Side-chain choices in a minibinder against an actinomycete DUF302 protein

A valine at the end of a helix is the landmark of this site on the target, a DUF302 domain-containing protein from Actinomycetes. From there the surface runs across several strands to a lysine-rich helix. The binder is a helical miniprotein of 80 residues.

Target sequence: MDVGIGTYTAMGFDEAVEATREALADRGFGILHEIDLTATLKKKIDKDIERVLILGACNPGFAGEAFDVSKEVALMLPCNVVVRESSGGCVIEAQNPALLAQVISGGLQDMADELSAQMRSMMKDLTR

Starting binder: SVTNEEGIEFLRGFIRDTNQIIGDLQELIAAIEGDPATAGDEDDQRDLAILKSSLATNQGKVRFYERMLAEYQRAARAAS

In silico complex, binder last:
């Protein structure tokens, strides 16, 4: 079972990353950190892998409400958004906040549902 | 609301996806720490700090998901 929200895009990796940053920013997400595996593995051990970037994205309003519920819930809610080269384009994937809210049980379902709708809208825009 | 079986399935998916990220972070940390030049490189030291923090966060997520999975599994057994 795929618990993420994702899409495939024919964009090259650098274009896919920039489009993802814009789509996140347009929807109120900030990027807390970026983890680029490919450049470091090539530099440090001469390993070639398809390109992967892991973005830690956070919607501040949702993070604030999650923190009011508990530290454990707040820890779960920076979303990992992953952009990976695949099959000549890129796969872009994020965790589905609505599914996570269903299994955690808390007062966050309505906001989590809205975040999931924004993620689906983003993925639709990124499908090029 | 989800059924016990749906919760088990979703939590297994969250665990699988998060463990993939953990594996990637561990490989990257090992690659940086295995290079003798890392000790004197401020950028590498900054990257290691970020990676180790992200690793700890994701390992915490997996432990939380595993605890919830065990609860759903117990509930499913009690209902059978």
């Amino acid at each position: 079972m795929d618990v993420g929200i994702g899409t495939y895009t024919a964009m090259g990796f650098d274009e896919a990353v920039e489009a993802t940053r814009e789509a996140l920013a347009d929807r109120g997400f900030g990027i807390l950190h970026e983890i680029d595996l490919t450049a470091t593995l090539k530099k440090k051990i001469d390993k070639d892998i398809e390109r992967v970037l892991i973005l830690g994205a956070c919607n501040p309003g949702f993070a604030g409400e999650a923190f009011d519920v508990s530290k454990e819930v707040a820890l779960m809610l920076p979303c990992n958004v992953v952009v990976r080269e695949s099959s000549g384009g890129c796969v872009i994937e994020a965790q589905n906040p609505a599914l996570l809210a269903q299994v955690i049980s808390g007062g966050l379902q309505d906001m989590a549902d809205e975040l999931s709708a924004q993620m689906r809208s983003m993925m639709k825009d990124l499908t090029r | 609301s989800v059924t016990n079986e749906e919760g088990i399935e979703f939590l297994r998916g969250f665990i699988r996806d998060t463990n993939q990220i953990i594996g990637d972070l561990q490989e990257l940390i090992a690659a940086i720490e295995g290079d003798p030049a890392t000790a004197g490189d401020e950028d590498d030291q900054r990257d290691l700090a970020i990676l180790k923090s992200s690793l700890a966060t994701n390992q915490g997520k997996v432990r939380f998901y595993e605890r919830m999975l065990a609860e759903y599994q117990r509930a499913a057994r009690a209902a059978s």

All structures and outcomes here are computed, so each verdict reflects a modelled interface rather than an experiment. Each design adds one binder mutation to the incumbent, the best design so far, and is compared with it. A mutation carries forward only where stated.

1. M68Y is predicted to destabilize the complex severely. Met68, in the binder's helix 3, only grazes target Val103, and with tyrosine there the binder has no reliable placement. The rigid ring may not fit where a flexible methionine does.

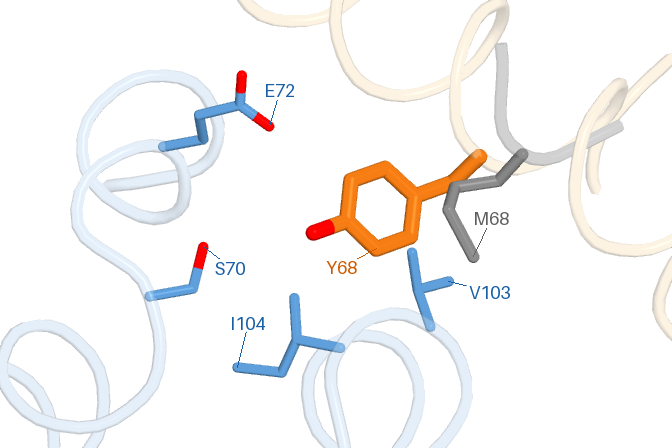
M68Y near target Glu72, Val103 and Ile104, with the old side chain gray, the new one orange and target residues blue. The close-ups each come from a single predicted structure, whose polar contacts are dashed; the text follows the consensus of the predictions, so the two can differ.

2. F14Y leaves predicted affinity about the same. Phe14 in helix 1 rests against target Val3, Leu99 and Leu100. Tyrosine keeps these, reaches Gln95 and hydrogen bonds to the backbone of Asn96 and Leu100. The new bonds may only repay the cost of burying a hydroxyl.

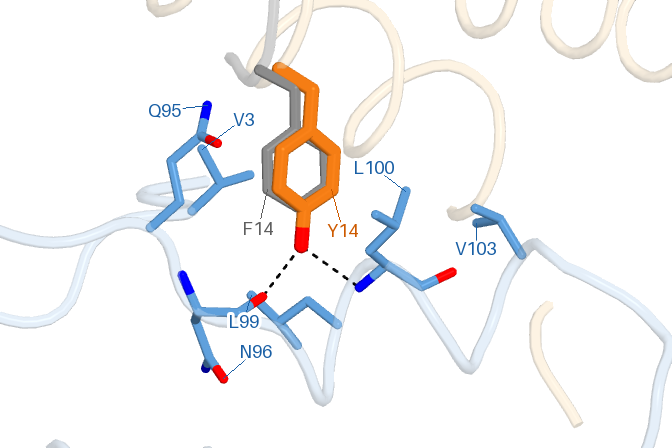
F14Y among target Val3, Gln95, Asn96, Leu99 and Leu100.

3. L28K gives a far poorer predicted binder. Leu28 in helix 1 nestles among target Leu37, Thr40 and Leu41, while the lysine variant cannot be placed with confidence. A charge is probably hard to bury in this largely nonpolar patch.

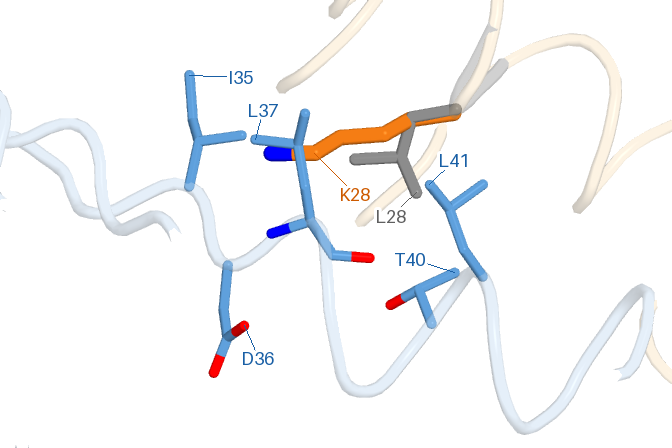
L28K laid onto the earlier design's pose, beside target Leu37, Thr40 and Leu41.

4. F10I is predicted to strengthen binding greatly, and this design becomes the incumbent. Both side chains reach from helix 1 to target Met1, Leu99 and Val103, so the contacts alone do not explain the gain. The smaller, branched isoleucine may fit that hydrophobic space more comfortably.

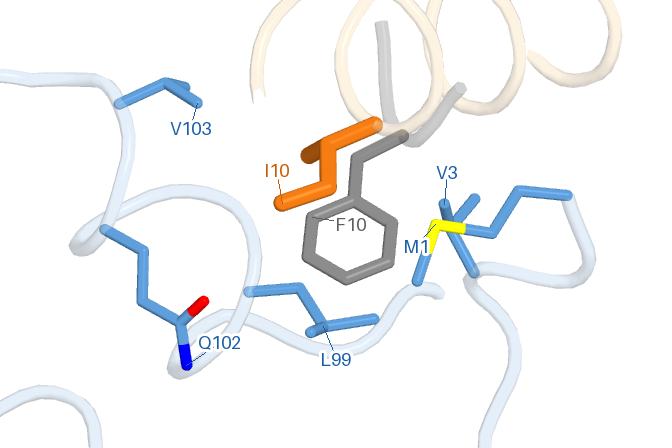
F10I with target Met1, Leu99 and Val103.

5. With A31D, predicted affinity is lower. Ala31, late in helix 1, touches target Ile45, whereas aspartate meets Leu41, a poor partner for a carboxylate. Elsewhere, binder Asp24 gains a salt bridge to target Arg84, but binder Asp17 comes close to the target's Asp2 and Glu93, which may add repulsion.

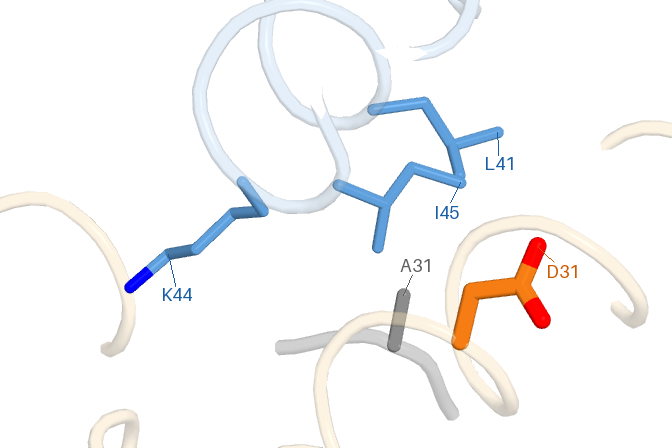
A31D beside target Leu41, Lys44 and Ile45.

6. I10K is expected to make a much weaker binder. Isoleucine sits against target Met1, Leu99 and Val103, and lysine leaves no trustworthy model of the complex. Taken with the phenylalanine result, this suggests that position 10 needs both nonpolar character and a suitable shape.

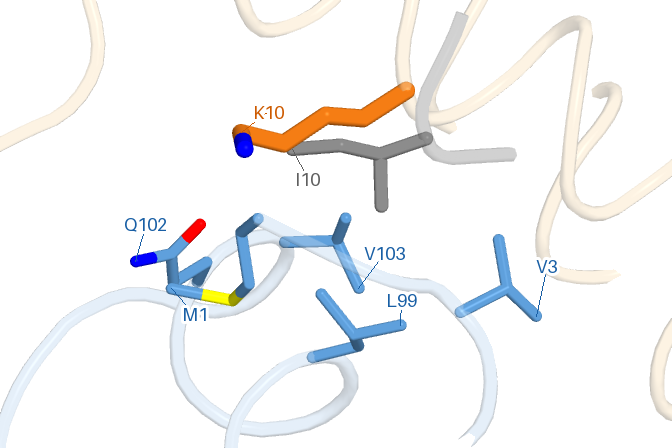
I10K near target Met1, Leu99 and Val103.

7. G60E makes little difference to predicted binding. Gly60 in helix 3 hardly reaches target Met76, and glutamate lies against Leu75. There seems to be room for a side chain, but the acid finds no charged partner.

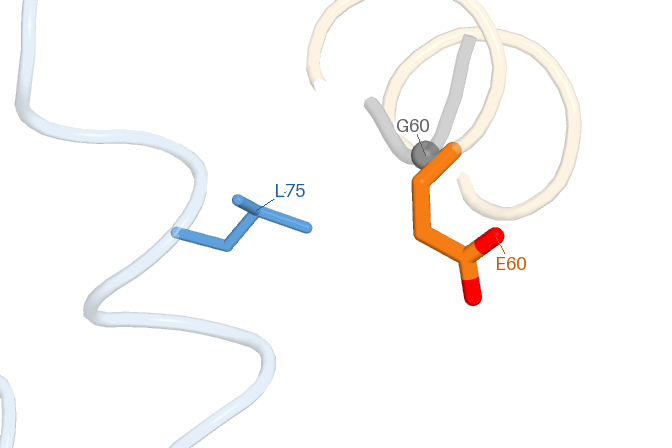
G60E next to target Leu75.

8. L11T is predicted to weaken binding. Leu11 in helix 1 leans on target Val103, which the shorter, more polar threonine only brushes. The hydrogen bond from binder Thr18 to target Gln95 also disappears. Leucine's reach probably helps keep the valine covered.

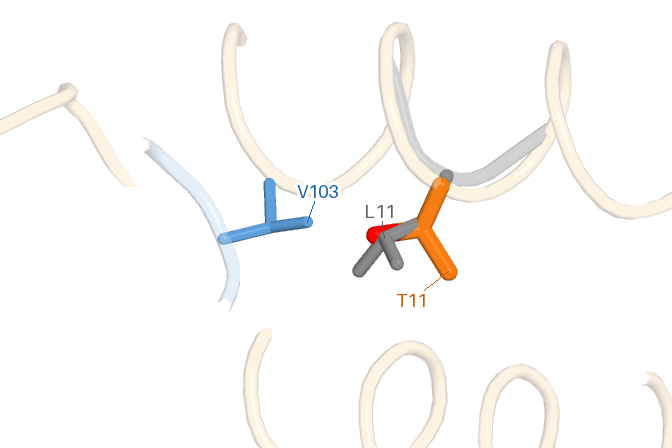
L11T opposite target Val103.

9. D24W is a better predicted binder and takes over as the incumbent. Asp24 in helix 1 contacts only target Leu37. Tryptophan keeps that contact and extends to Val52, Ile54 and Val82 on the strands, while binder Ile50 picks up target His33. The broad indole plausibly covers a hydrophobic surface that the small acid leaves open.

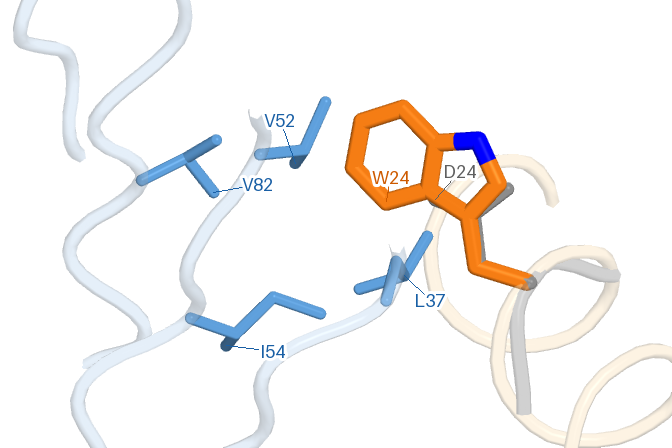
D24W with target Leu37, Val52, Ile54 and Val82.

10. Predicted affinity is far lower with K61F. Lys61 in helix 3 donates a hydrogen bond to the backbone of target Pro78. Phenylalanine cannot, and settles against Leu75 and Met76. The binder also loses the links from Asn58 to target Asn80, Asp44 to target Lys43 and Leu25 to target Ile35, suggesting that the lysine helps seat a wider stretch of interface.

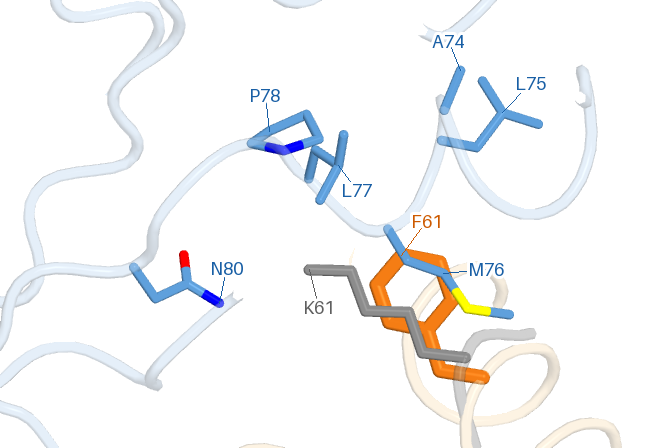
K61F near target Leu75, Met76, Pro78 and Asn80.

11. F64M is predicted to leave the complex about as stable as before. Phe64 in helix 3 lies against target Glu72 and Ile104. Methionine contacts target Leu75 instead, and binder Tyr65 gains a hydrogen bond to that leucine's backbone. The trade appears to be even.

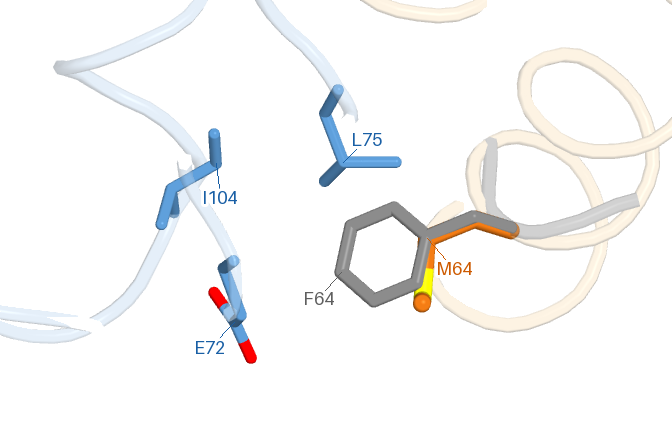
F64M among target Glu72, Leu75 and Ile104.

12. R16K is about neutral for predicted affinity. Arg16 in helix 1 hydrogen bonds to the backbone of target Met1, while lysine makes no persistent contact. A bond to the end of a chain, often a mobile region, may be worth little.

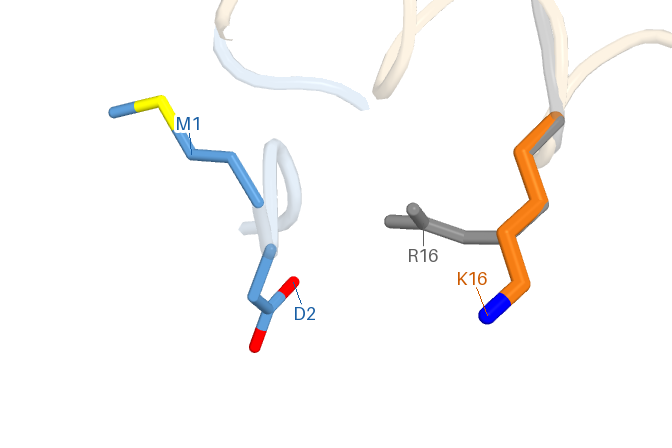
R16K beside target Met1 and Asp2.

13. Y72F is expected to bind about as well as the incumbent. Either ring, late in helix 3, rests on target Val103, so the hydroxyl appears dispensable.

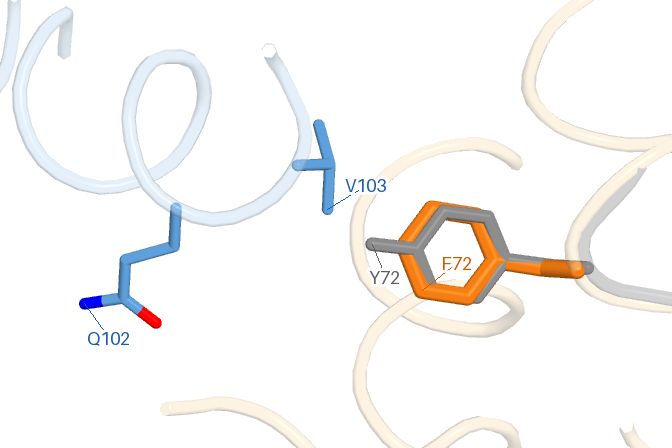
Y72F with target Gln102 and Val103.

14. G7Y is predicted to weaken binding sharply. Gly7 in helix 1 makes only glancing contact with target Val103. Tyrosine presses on Gln102 and Val103 and hydrogen bonds to the Gln102 backbone, but binder Val2 and Glu9 lose their contacts with target Gln102 and Met1, respectively. The ring probably wedges the binder's N-terminal end away.

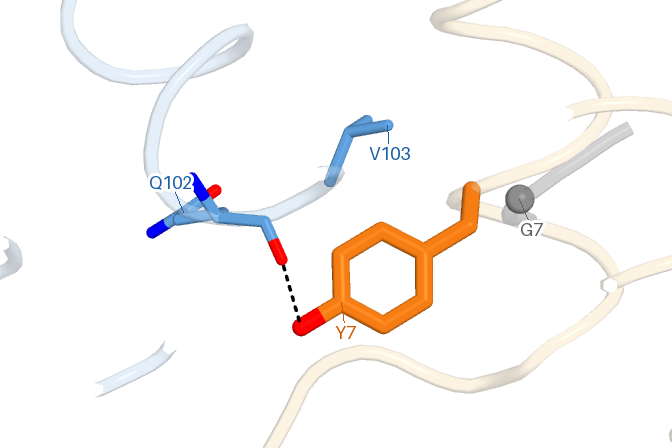
G7Y next to target Gln102 and Val103.

15. S54R yields a poorer predicted binder. Ser54 in helix 3 scarcely meets target His33 and Ile35. Arginine contacts both, but binder Ile50 leaves His33 and binder Asp44 loses its salt bridge to target Lys43. The long side chain may displace more useful interactions than it adds.

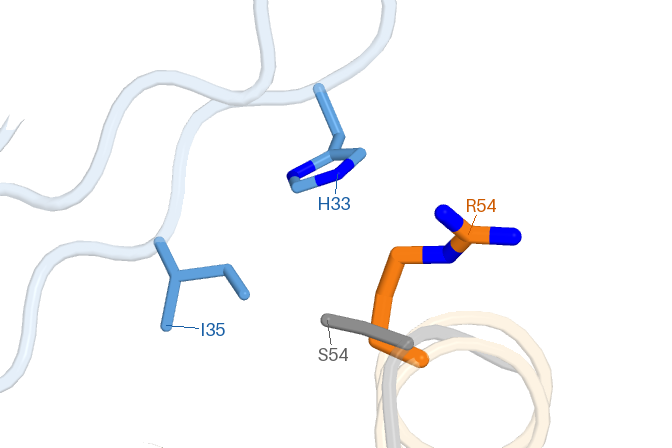
S54R near target His33 and Ile35.

16. L51I is predicted to stabilize the complex, and it joins the incumbent. Both isomers contact target Ile35 from helix 3, so the visible differences lie nearby. Binder Thr38 gains a hydrogen bond to target Lys44, Asp41 a salt bridge to target Lys43, and Ile50 a contact with target Ile35, although binder Ile32 slips off Lys44. Branching closer to the backbone may seat this end of the binder better.

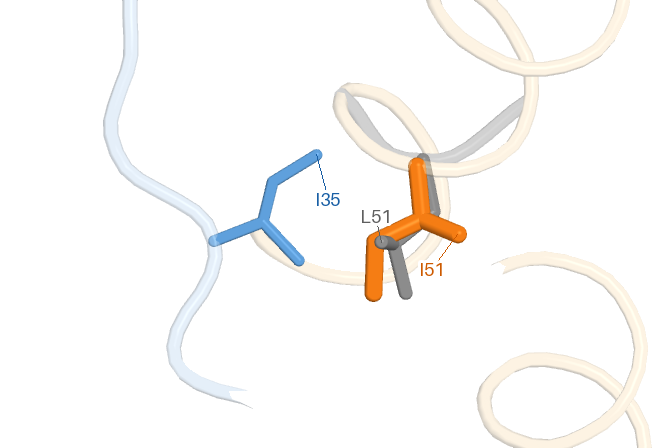
L51I beside target Ile35.

17. With I32H, predicted affinity is essentially unchanged. Ile32, at the end of helix 1, touches target Thr40. Histidine touches both Thr40 and Lys44, and binder Asp47 gains a hydrogen bond to that threonine. This partly polar spot seems to accept either side chain.

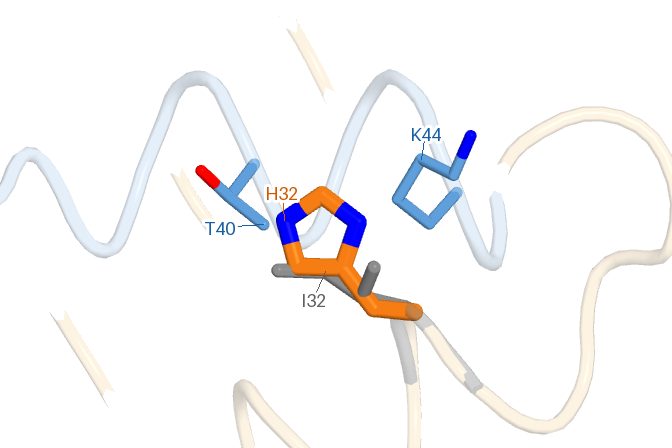
I32H with target Thr40 and Lys44.

18. D17S has no clear effect on predicted binding. Asp17 in helix 1 lies against target Gln95, and serine adds a hydrogen bond to it. Binder Phe14 loses its backbone bond to the same glutamine, while binder Tyr72 gains a bond to the backbone of target Val103. These changes may roughly cancel.

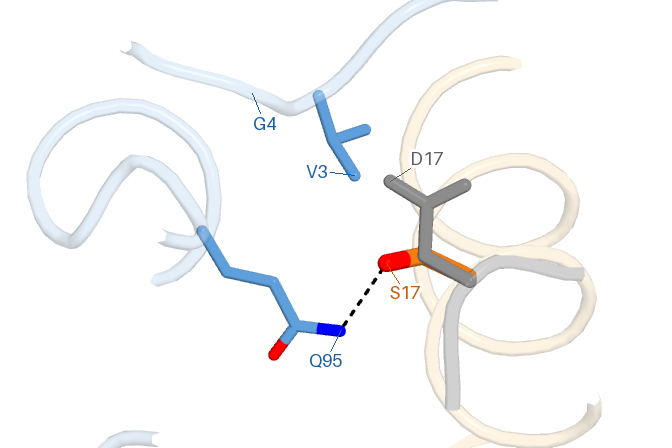
D17S near target Val3, Gly4 and Gln95.

The best design of the series carries F10I, D24W and L51I. It is a far better predicted binder than the start, and its interface is modelled with confidence.

Final binder: SVTNEEGIEILRGFIRDTNQIIGWLQELIAAIEGDPATAGDEDDQRDLAIIKSSLATNQGKVRFYERMLAEYQRAARAAS

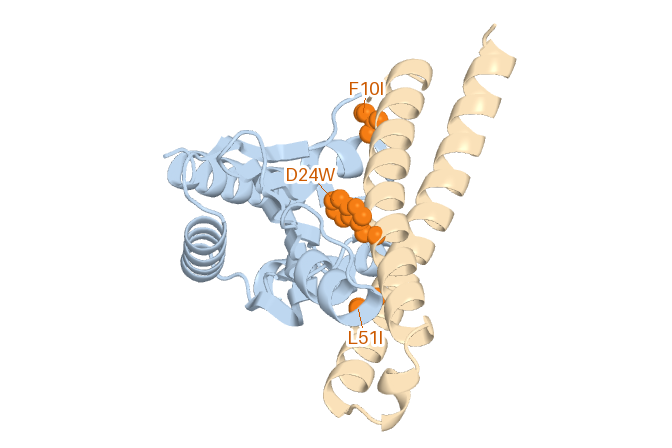
The final complex, with the target pale blue, the binder pale orange and the side chains that differ from the start as orange spheres.

The predictions favor a hydrophobic face along the binder's helix 1, with each side chain sized to its patch. Ile10 and Leu11 cover target Val103, phenylalanine or tyrosine at 14 meets target Leu99 and Leu100, Trp24 spans the nonpolar strand surface, and Leu28 sits against target Leu37 and Leu41. On helix 3 they favor isoleucine at 51 against target Ile35, and lysine at 61 for its bond to the backbone of target Pro78. Acidic binder residues also pair with the target's Lys43, Lys44 and Lys47, though no mutation tests those pairs directly.

Binder positions 16, 17, 32, 60, 64 and 72 tolerate the substitutions tried. The predictions disfavor lysine at 10 or 28, aspartate at 31, a short polar residue at 11 and a nonpolar ring at 61. They also disfavor extra bulk at 7, 54 and 68, where light contact with the target does not appear to mean spare room.